# Substitutions in a minibinder against a Patescibacteria major capsid protein

The site on this major capsid protein from the Patescibacteria group mixes hydrophobic side chains with polar groups and exposed loop backbone. A binder must cover the nonpolar surface while replacing the hydrogen bonds to water that any buried polar group loses. Here, variants of a helical, 80-residue minibinder are each compared with the working design, meaning the best one so far. All structures and binding effects described are computed rather than measured.

Target sequence, which may be one domain of the protein: MAATIGTQTLSSVWRNKYRSAIMQSILKKALVAEKICEVDRSNSFYIHNPYSNRPVASVAAVDGSYAITAWTTTEDTLTVTDEVTYGEHIYDFERLLSNYDLFRVRTEEQSYAVALAIDKFVLNNLLEAGNQSYTTPAGGFTTAANINVIISNLVALVSGYADMYKGLFLVVQNTDIPGIFQAQMSSGFSFADLALNNGFATNYGGVDIYVVRTGTFDDQTTTTISGSTTWSNDGRRVFGVKGVSTYAQPGGLRFEEKGVTLKTGVEFATYGYVGFKLWAQKTDLVVDILIA

Starting binder sequence: SLHHMKKKKRKKLNKLLKKFEKYKNDPEAQIFLAAEIFIVLVMDKNVTKKEIISVLEYLAKDASEDVQKVLNAFIDIVRQ

A model of the two together, with the target as the first chain:
């Protein structure tokens, strides 16, 4: 297995192939964050969202005097302070690479782990930053009769805001799928082709519904608004307006090989800097959904 | 009996069924695939209720408890 190809050893060539496969898979699997956030591509650790005072025009008599209003600018800032990481120790790295089917399975599993971590980071920061909450009727999304009531109340909480035309999103868990489909079938609406994308999506009543895996949301031990005390991750969902938050990943994802002291094999780490911000003027456009 | 489906939809269904079997050790992925399979079957006017239920019961046969719960919920929807 130690054959040389050009100026590189065979193990060096296979290590580069392993790195490349993981990075391509990760890019394909970061699903929900990219659908609900604006994605920043500037590669900056500091992203500024300036906003200014609203101009107010006046009407005066012909040849009347007018006032000059000072221009003011206020700024909200996304600062990248977090890191997504996955590390693995490979005891027999060259054997792994020579087994193509095992190599493919491992790279797919690592890609899923990183993508889920990114969605978990974005969705939980979104829930923490959102300023509104809604508690569903008993049964939540698993009871088809609740679906219209839930959607109507959620839309009402963000209604009248001009940014609604950017689209509405609802993030649910996979166990909610049958109830939502039953409500769609009972109302006579057809499924949208969006339900066939990676990360599964459908549309109900003008709301794009995305599905995440169980365990994506963190437990909540206190509520920010409703006075309720504790929800498990199975009892949380999120609704809001698309594009009112920003996700940043400066420098992209990186792959790094690390030596292992006093052990055979190598450690591999995939990591990247990640940042998230729900802009300060938009916090009312995200609703923390608590299942009763 | 699934040969009554349009050729493009039948190819898509067969790919999804193969993926479902491939992910037998990943119940979360199987739930997503079960939902995609359900949509393809329900949206095809040439597929009968009995055929839909037969496919879903086949998928549930050796599935984990969590996957079985979702597939049985889909079967219940079809039976209504």
């Amino acid at each position: 297995m130690a054959a040389t190809i050009g100026t590189q050893t065979l193990s060096s060539v296979w290590r580069n192939k392993y790195r490349s496969a993981i990075m391509q898979s990760i890019l394909k699997k970061a699903l929900v964050a990219e659908k609900i956030c604006e994605v920043d591509r500037s590669n900056s650790f500091y992203i500024h969202n300036p906003y200014s005072n609203r101009p107010v025009a006046s009407v005066a008599a012909v040849d009347g005097s007018y006032a000059i209003t000072a221009w003011t600018t206020t700024e909200d800032t996304l600062t990248v302070t977090d890191e997504v990481t996955y590390g693995e120790h490979i005891y027999d790295f060259e054997r792994l690479l020579s087994n193509y089917d095992l190599f493919r399975v491992r790279t797919e599993e690592q890609s899923y782990a990183v993508a889920l971590a990114i969605d978990k980071f974005v969705l939980n920061n979104l829930l923490e930053a959102g300023n509104q909450s809604y508690t569903t009727p008993a049964g939540g999304f698993t009871t088809a009769a609740n679906i219209n009531v839930i959607i109507s109340n959620l839309v009402a909480l963000v209604s009248g805001y001009a940014d609604m035309y950017k689209g509405l999103f609802l993030v649910v868990q996979n166990t909610d799928i049958p109830g939502i489909f039953q409500a769609q079938m009972s109302s006579g609406f057809s499924f949208a082709d969006l339900a066939l994308n990676n990360g599964f999506a459908t549309n109900y009543g003008g709301v794009d519904i995305y599905v995440v895996r169980t365990g994506t949301f963190d437990d909540q031990t206190t509520t920010t608004i409703s006075g309720s005390t504790t929800w498990s991750n199975d009892g949380r969902r999120v609704f809001g307006v698309k594009g009112v938050s920003t996700y940043a990943q400066p420098g992209g994802l990186r792959f790094e090989e690390k030596g292992v002291t006093l052990k055979t094999g190598v450690e591999f780490a995939t990591y990247g800097y990640v940042g998230f911000k729900l802009w300060a003027q938009k916090t009312d456009l995200v609703v923390d959904i608590l299942i009763a | 009996s699934l040969h009554h489906m349009k050729k493009k939809k039948r190819k898509k269904l067969n790919k999804l069924l193969k993926k479902f079997e491939k992910y037998k050790n990943d119940p979360e992925a199987q739930i997503f695939l079960a939902a995609e399979i359900f949509i393809v079957l329900v949206m095809d006017k040439n597929v009968t209720k009995k055929e839909i239920i037969s496919v879903l019961e086949y998928l549930a046969k050796d599935a984990s408890e969590d996957v079985q719960k979702v597939l049985n919920a889909f079967i219940d929807i079809v039976r209504q």

The starting design has no reliably predicted position on the target.

## Trial 1: K12Y

For K12Y, the predicted direction of binding is downward. The substitution exchanges a flexible cation in binder helix 1 for an aromatic ring. Neither version can be placed on the target with confidence, so contacts cannot explain the decline. The binder keeps Lys12.

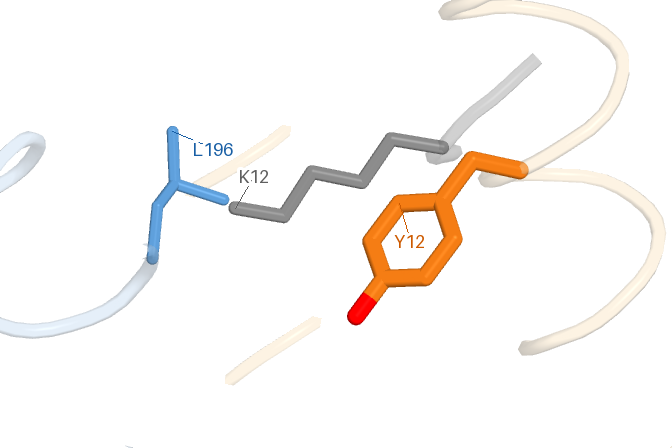
K12Y is shown with target Leu196, with the old side chain in gray, the new one in orange and the target in blue. In every panel, a dashed line is a polar contact in that particular model; a bond that most other predictions lack is treated as absent in the text.

## Trial 2: F74W

In silico, F74W should lower affinity for the target. Tryptophan enlarges an aromatic side chain in binder helix 4, but the binding mode is uncertain before and after, which leaves the cause open. The starting sequence remains the working design.

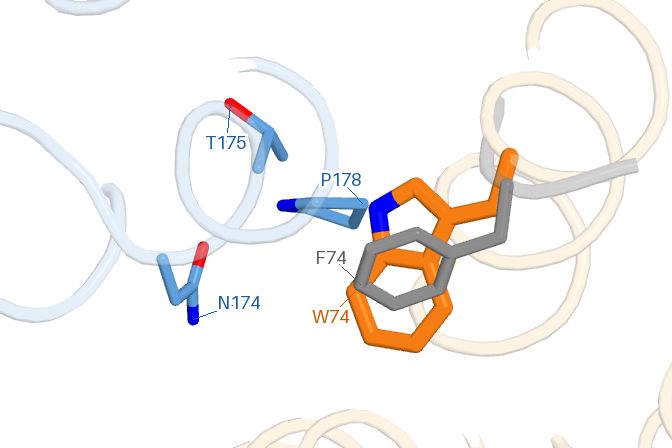
F74W is shown with target Asn174, Thr175 and Pro178, with the old binder superimposed on the new pose.

## Trial 3: E28N

Under E28N, the interface is predicted to become far stronger. The previously ill-defined complex now takes a definite arrangement. Asn28, in binder helix 2, hydrogen-bonds to target Asn174 and to the backbone of target Thr214, and rests against target Arg213.

Asparagine is a methylene shorter than glutamate, and its neutral amide both donates and accepts hydrogen bonds. Its shorter reach plausibly puts the polar group where these partners can meet it. E28N enters the working design.

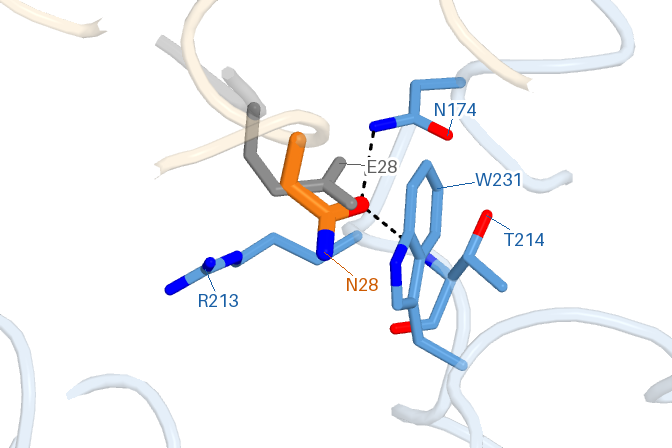
E28N is shown with target Asn174, Arg213, Thr214 and Trp231.

## Trial 4: N28M

Set against the working design, the N28M variant shows far inferior predicted binding. The binder again lacks a dependable placement. Methionine is longer and largely nonpolar, and its side chain cannot reproduce the hydrogen bonds to target Asn174 and Thr214, which probably help to locate helix 2. The binder retains Asn28.

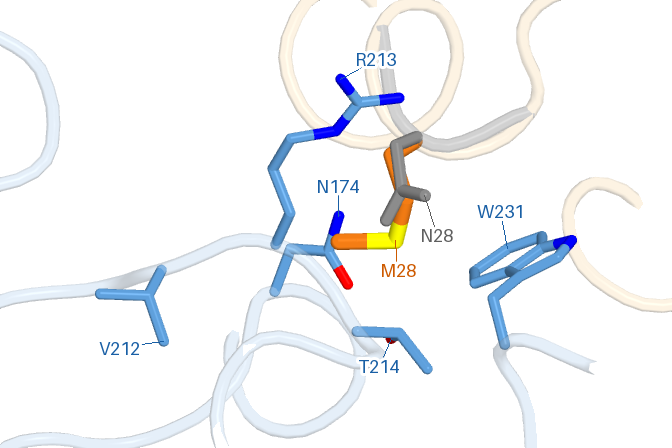
N28M is overlaid on the earlier design's pose, with target Asn174, Val212, Arg213, Thr214 and Trp231.

## Trial 5: P27L

For P27L, computed binding moves sharply downward. Neither proline nor leucine at this position in binder helix 2 makes lasting contact with the target, yet the binder shifts. Binder Asn28 loses its hydrogen bond to the target Thr214 backbone, and binder Phe32 separates from target Val212 and Arg213. A new contact between binder Val42 and target Met185 does not compensate.

Proline restricts the backbone and often suits the start of a helix, so it may hold its neighbours in their binding geometry. The binder keeps Pro27.

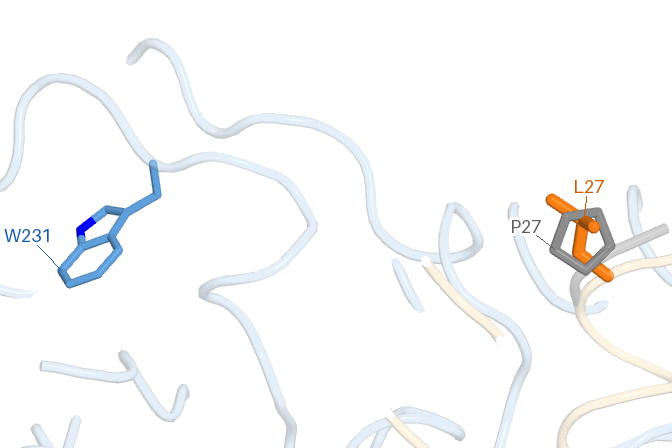
P27L is shown with target Trp231.

## Trial 6: M43K/D66A

In silico, M43K/D66A should raise affinity for the target. In binder helix 2, Met43 has no persistent target partner, whereas Lys43 lies against target Ala192 and hydrogen-bonds to the backbone of target Leu194. Binder Ile39 also gains contact with that leucine. Position 66, in binder helix 4, stays out of the interface as either residue.

Lysine's hydrocarbon stem and terminal hydrogen-bond donor seem well suited to an exposed loop, while alanine could stabilize helix 4. The two contributions cannot be separated, and both substitutions are carried forward.

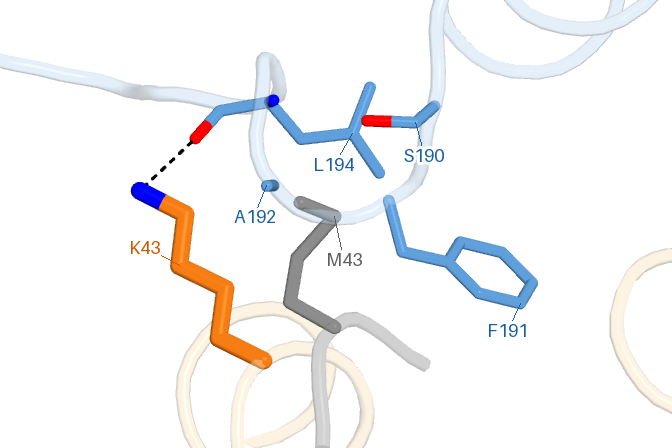
M43K is shown with target Ser190, Phe191, Ala192 and Leu194.

## Trial 7: N28D

Under N28D, the interface is expected to become neither appreciably stronger nor weaker. Binder Asp28 preserves hydrogen bonding to target Asn174 and the Thr214 backbone, and adds a further bond to target Thr214 and a salt bridge with target Arg213. However, the bond from its own backbone to target Asn174 disappears, as does the contact between binder Phe32 and target Leu196.

These losses, or the cost of desolvating a charge, may offset the gains. Since aspartate is tolerated where glutamate fares poorly, length appears to matter more than charge. Asn28 stays in the working design.

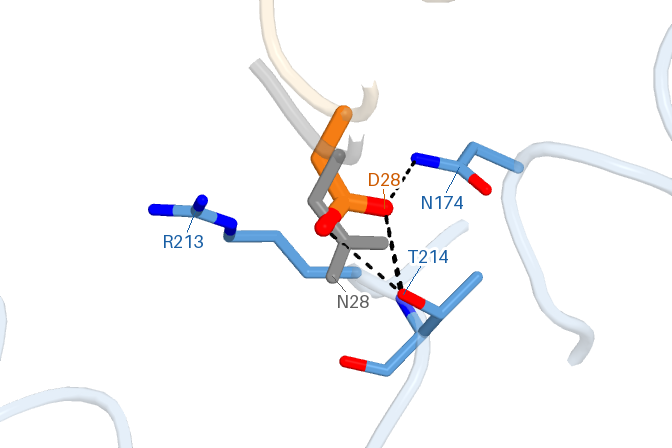
N28D is shown with target Asn174, Arg213 and Thr214.

## Trial 8: A73L

Compared with the working design, the A73L variant has inferior modelled binding. Both alanine and leucine at this site in binder helix 4 touch target Pro178, and the larger side chain finds no additional partner. Its bulk may hinder close approach to the rigid proline ring. The substitution is dropped.

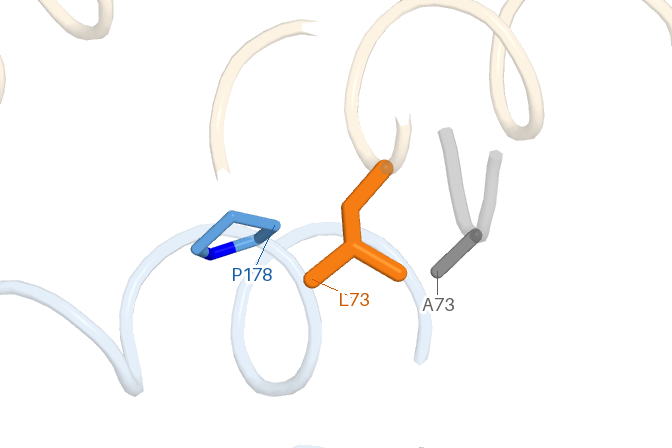
A73L is shown with target Pro178.

## Trial 9: K6S

For K6S, predicted binding shows essentially no movement. Neither residue, in a loop near the binder's N terminus, engages the target consistently. Elsewhere, binder Lys43 gains contact with target Phe191 and a hydrogen bond to the target Ala192 backbone, without evident benefit. The binder keeps Lys6.

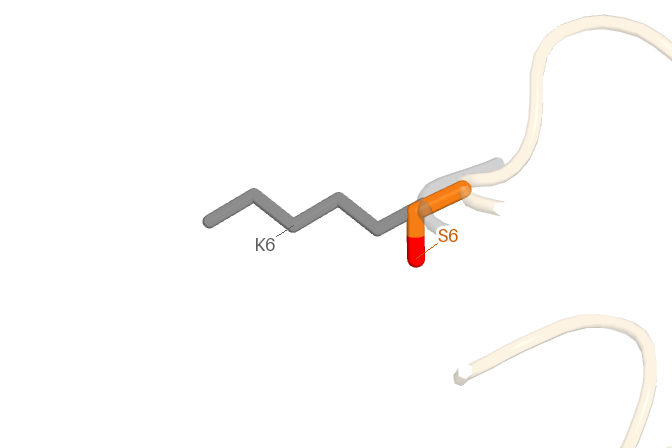
K6S is shown with no target residue near enough to be drawn.

## Trial 10: A73G

In silico, A73G should increase affinity for the target. Without the alanine methyl group, binder position 73 only grazes target Pro178, while binder Ile77, a turn further along helix 4, gains contact with target Phe181.

Glycine usually costs helix stability, but here it may let the helix settle closer to the target. The order of glycine, then alanine, then leucine fits a site with little room. A73G joins the working design.

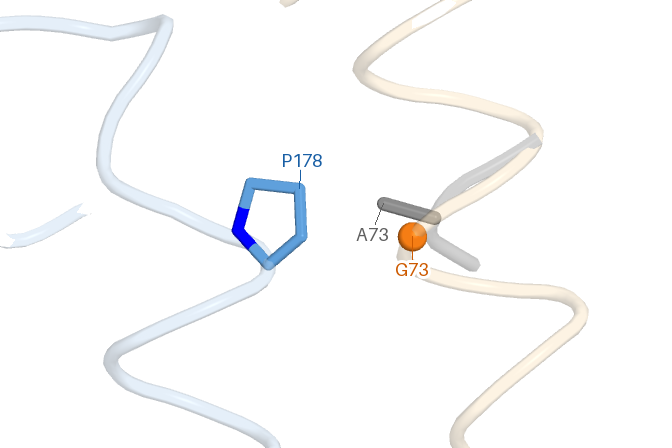
A73G is shown with target Pro178.

## Trial 11: F38K/I39L

Under F38K/I39L, the interface is predicted to become much weaker. In the working design, Phe38 and Ile39 of binder helix 2 both cover target Phe181 and Leu194, and the isoleucine also reaches target Ala195. The variant has no trustworthy bound arrangement.

Placing a charge against this hydrophobic patch is a plausible cause, although this trial alone cannot assign the loss to either substitution. Neither is retained.

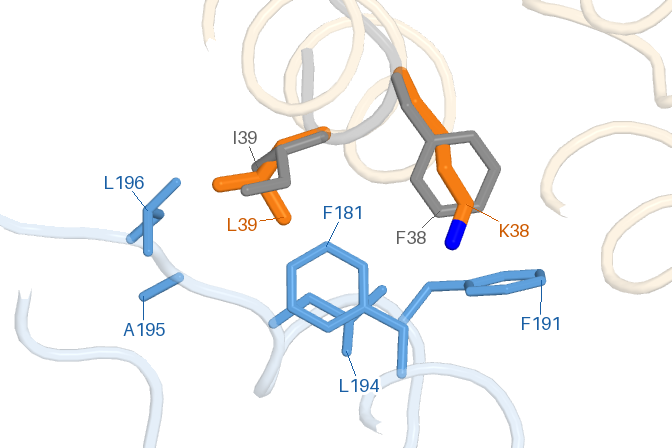
F38K/I39L is overlaid on the earlier design's pose, with target Phe181, Phe191, Leu194, Ala195 and Leu196.

## Trial 12: S64P

Set beside the working design, the S64P variant is practically indistinguishable in predicted binding. Position 64 lies in a binder loop and has no regular target partner as serine or proline. The loop apparently tolerates a stiffer backbone without gaining from it, and the binder keeps Ser64.

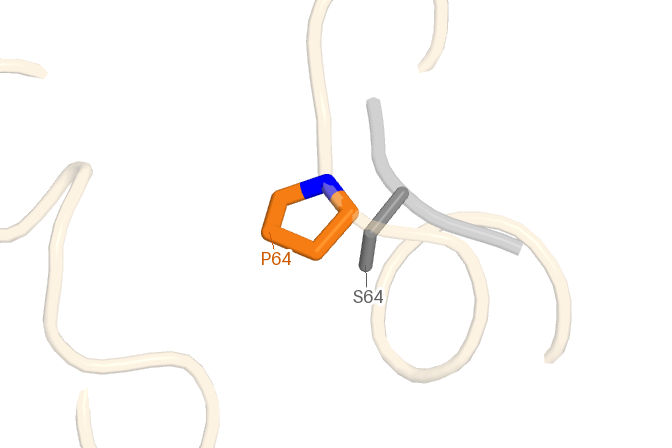
S64P is shown with no target residue within drawing range.

## Trial 13: N28Y/F74Y

For N28Y/F74Y, the predicted direction of binding is steeply downward. Beforehand, binder Asn28 hydrogen-bonds to target Asn174 and Thr214, while binder Phe74 in helix 4 sits against target Ile177, Pro178 and Phe181. With both tyrosines, the complex can no longer be modelled confidently.

A ring may be too large for the polar site at position 28, and a hydroxyl at position 74 may lack a partner among nonpolar groups. Either or both could be responsible, and the working design is unchanged.

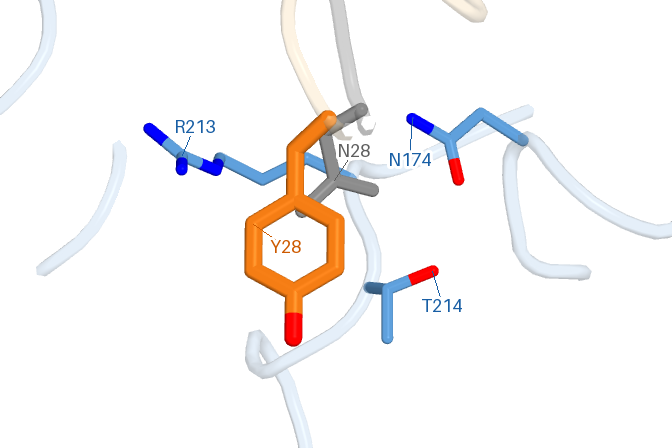
N28Y is shown with target Asn174, Arg213 and Thr214.

## Trial 14: I39L

In silico, I39L should leave affinity about the same. Binder Leu39 meets target Phe181, Leu194 and Ala195 just as isoleucine does, suggesting that either branching pattern fits. This points to F38K as the main liability in trial 11, although that substitution is not tested alone. The binder retains Ile39.

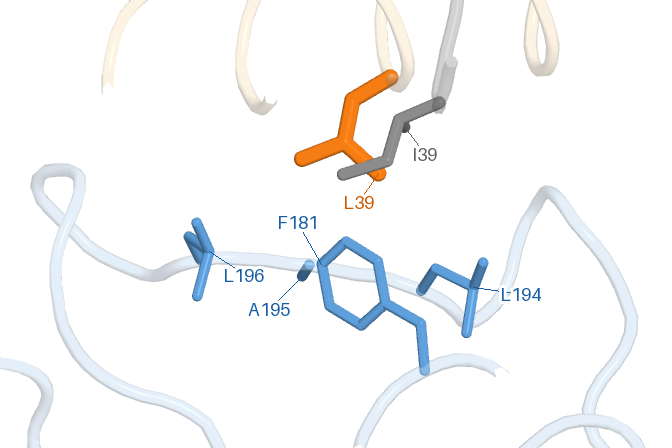
I39L is shown with target Phe181, Leu194, Ala195 and Leu196.

## The final design and the target's preferences

The best design overall is that of trial 10, carrying E28N/M43K/D66A/A73G. Its predicted binding is far better than that of the starting design, and its interface is modelled with confidence.

Final binder sequence: SLHHMKKKKRKKLNKLLKKFEKYKNDPNAQIFLAAEIFIVLVKDKNVTKKEIISVLEYLAKDASEAVQKVLNGFIDIVRQ

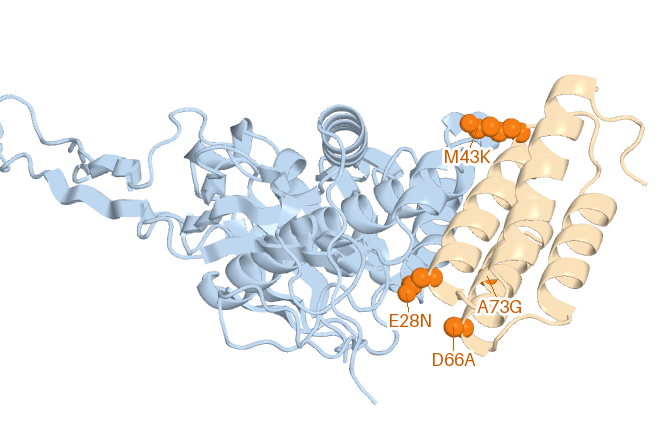
The final complex is shown with the target in pale blue, the binder in pale orange and the side chains that differ from the start as orange spheres.

At the polar part of the site, the predictions favor a short, hydrogen-bonding residue at binder position 28, either asparagine or aspartate, facing target Asn174, Arg213 and Thr214. Nearby, binder Asp26 forms a salt bridge with target Arg213, and binder Phe32 spans a surface that includes target Ile177, Leu196 and Val212, though neither binder position is varied.

Across the hydrophobic part, the predictions favor nonpolar side chains from helices 2 and 4. Binder Phe38 and isoleucine or leucine at position 39 cover target Phe181 and Leu194, binder Val42 meets target Phe191, and binder Phe74 and Ile77 lie against target Pro178 and Phe181. Minimal bulk is preferred at binder position 73. Binder Lys43 reaches the target's loop backbone, although its benefit is seen only together with D66A.

The predictions argue against long or bulky residues at binder position 28, added bulk at 73 and probably 74, and, by inference, a charge at 38. They also favor keeping binder Pro27, which appears to support the interface without being part of it.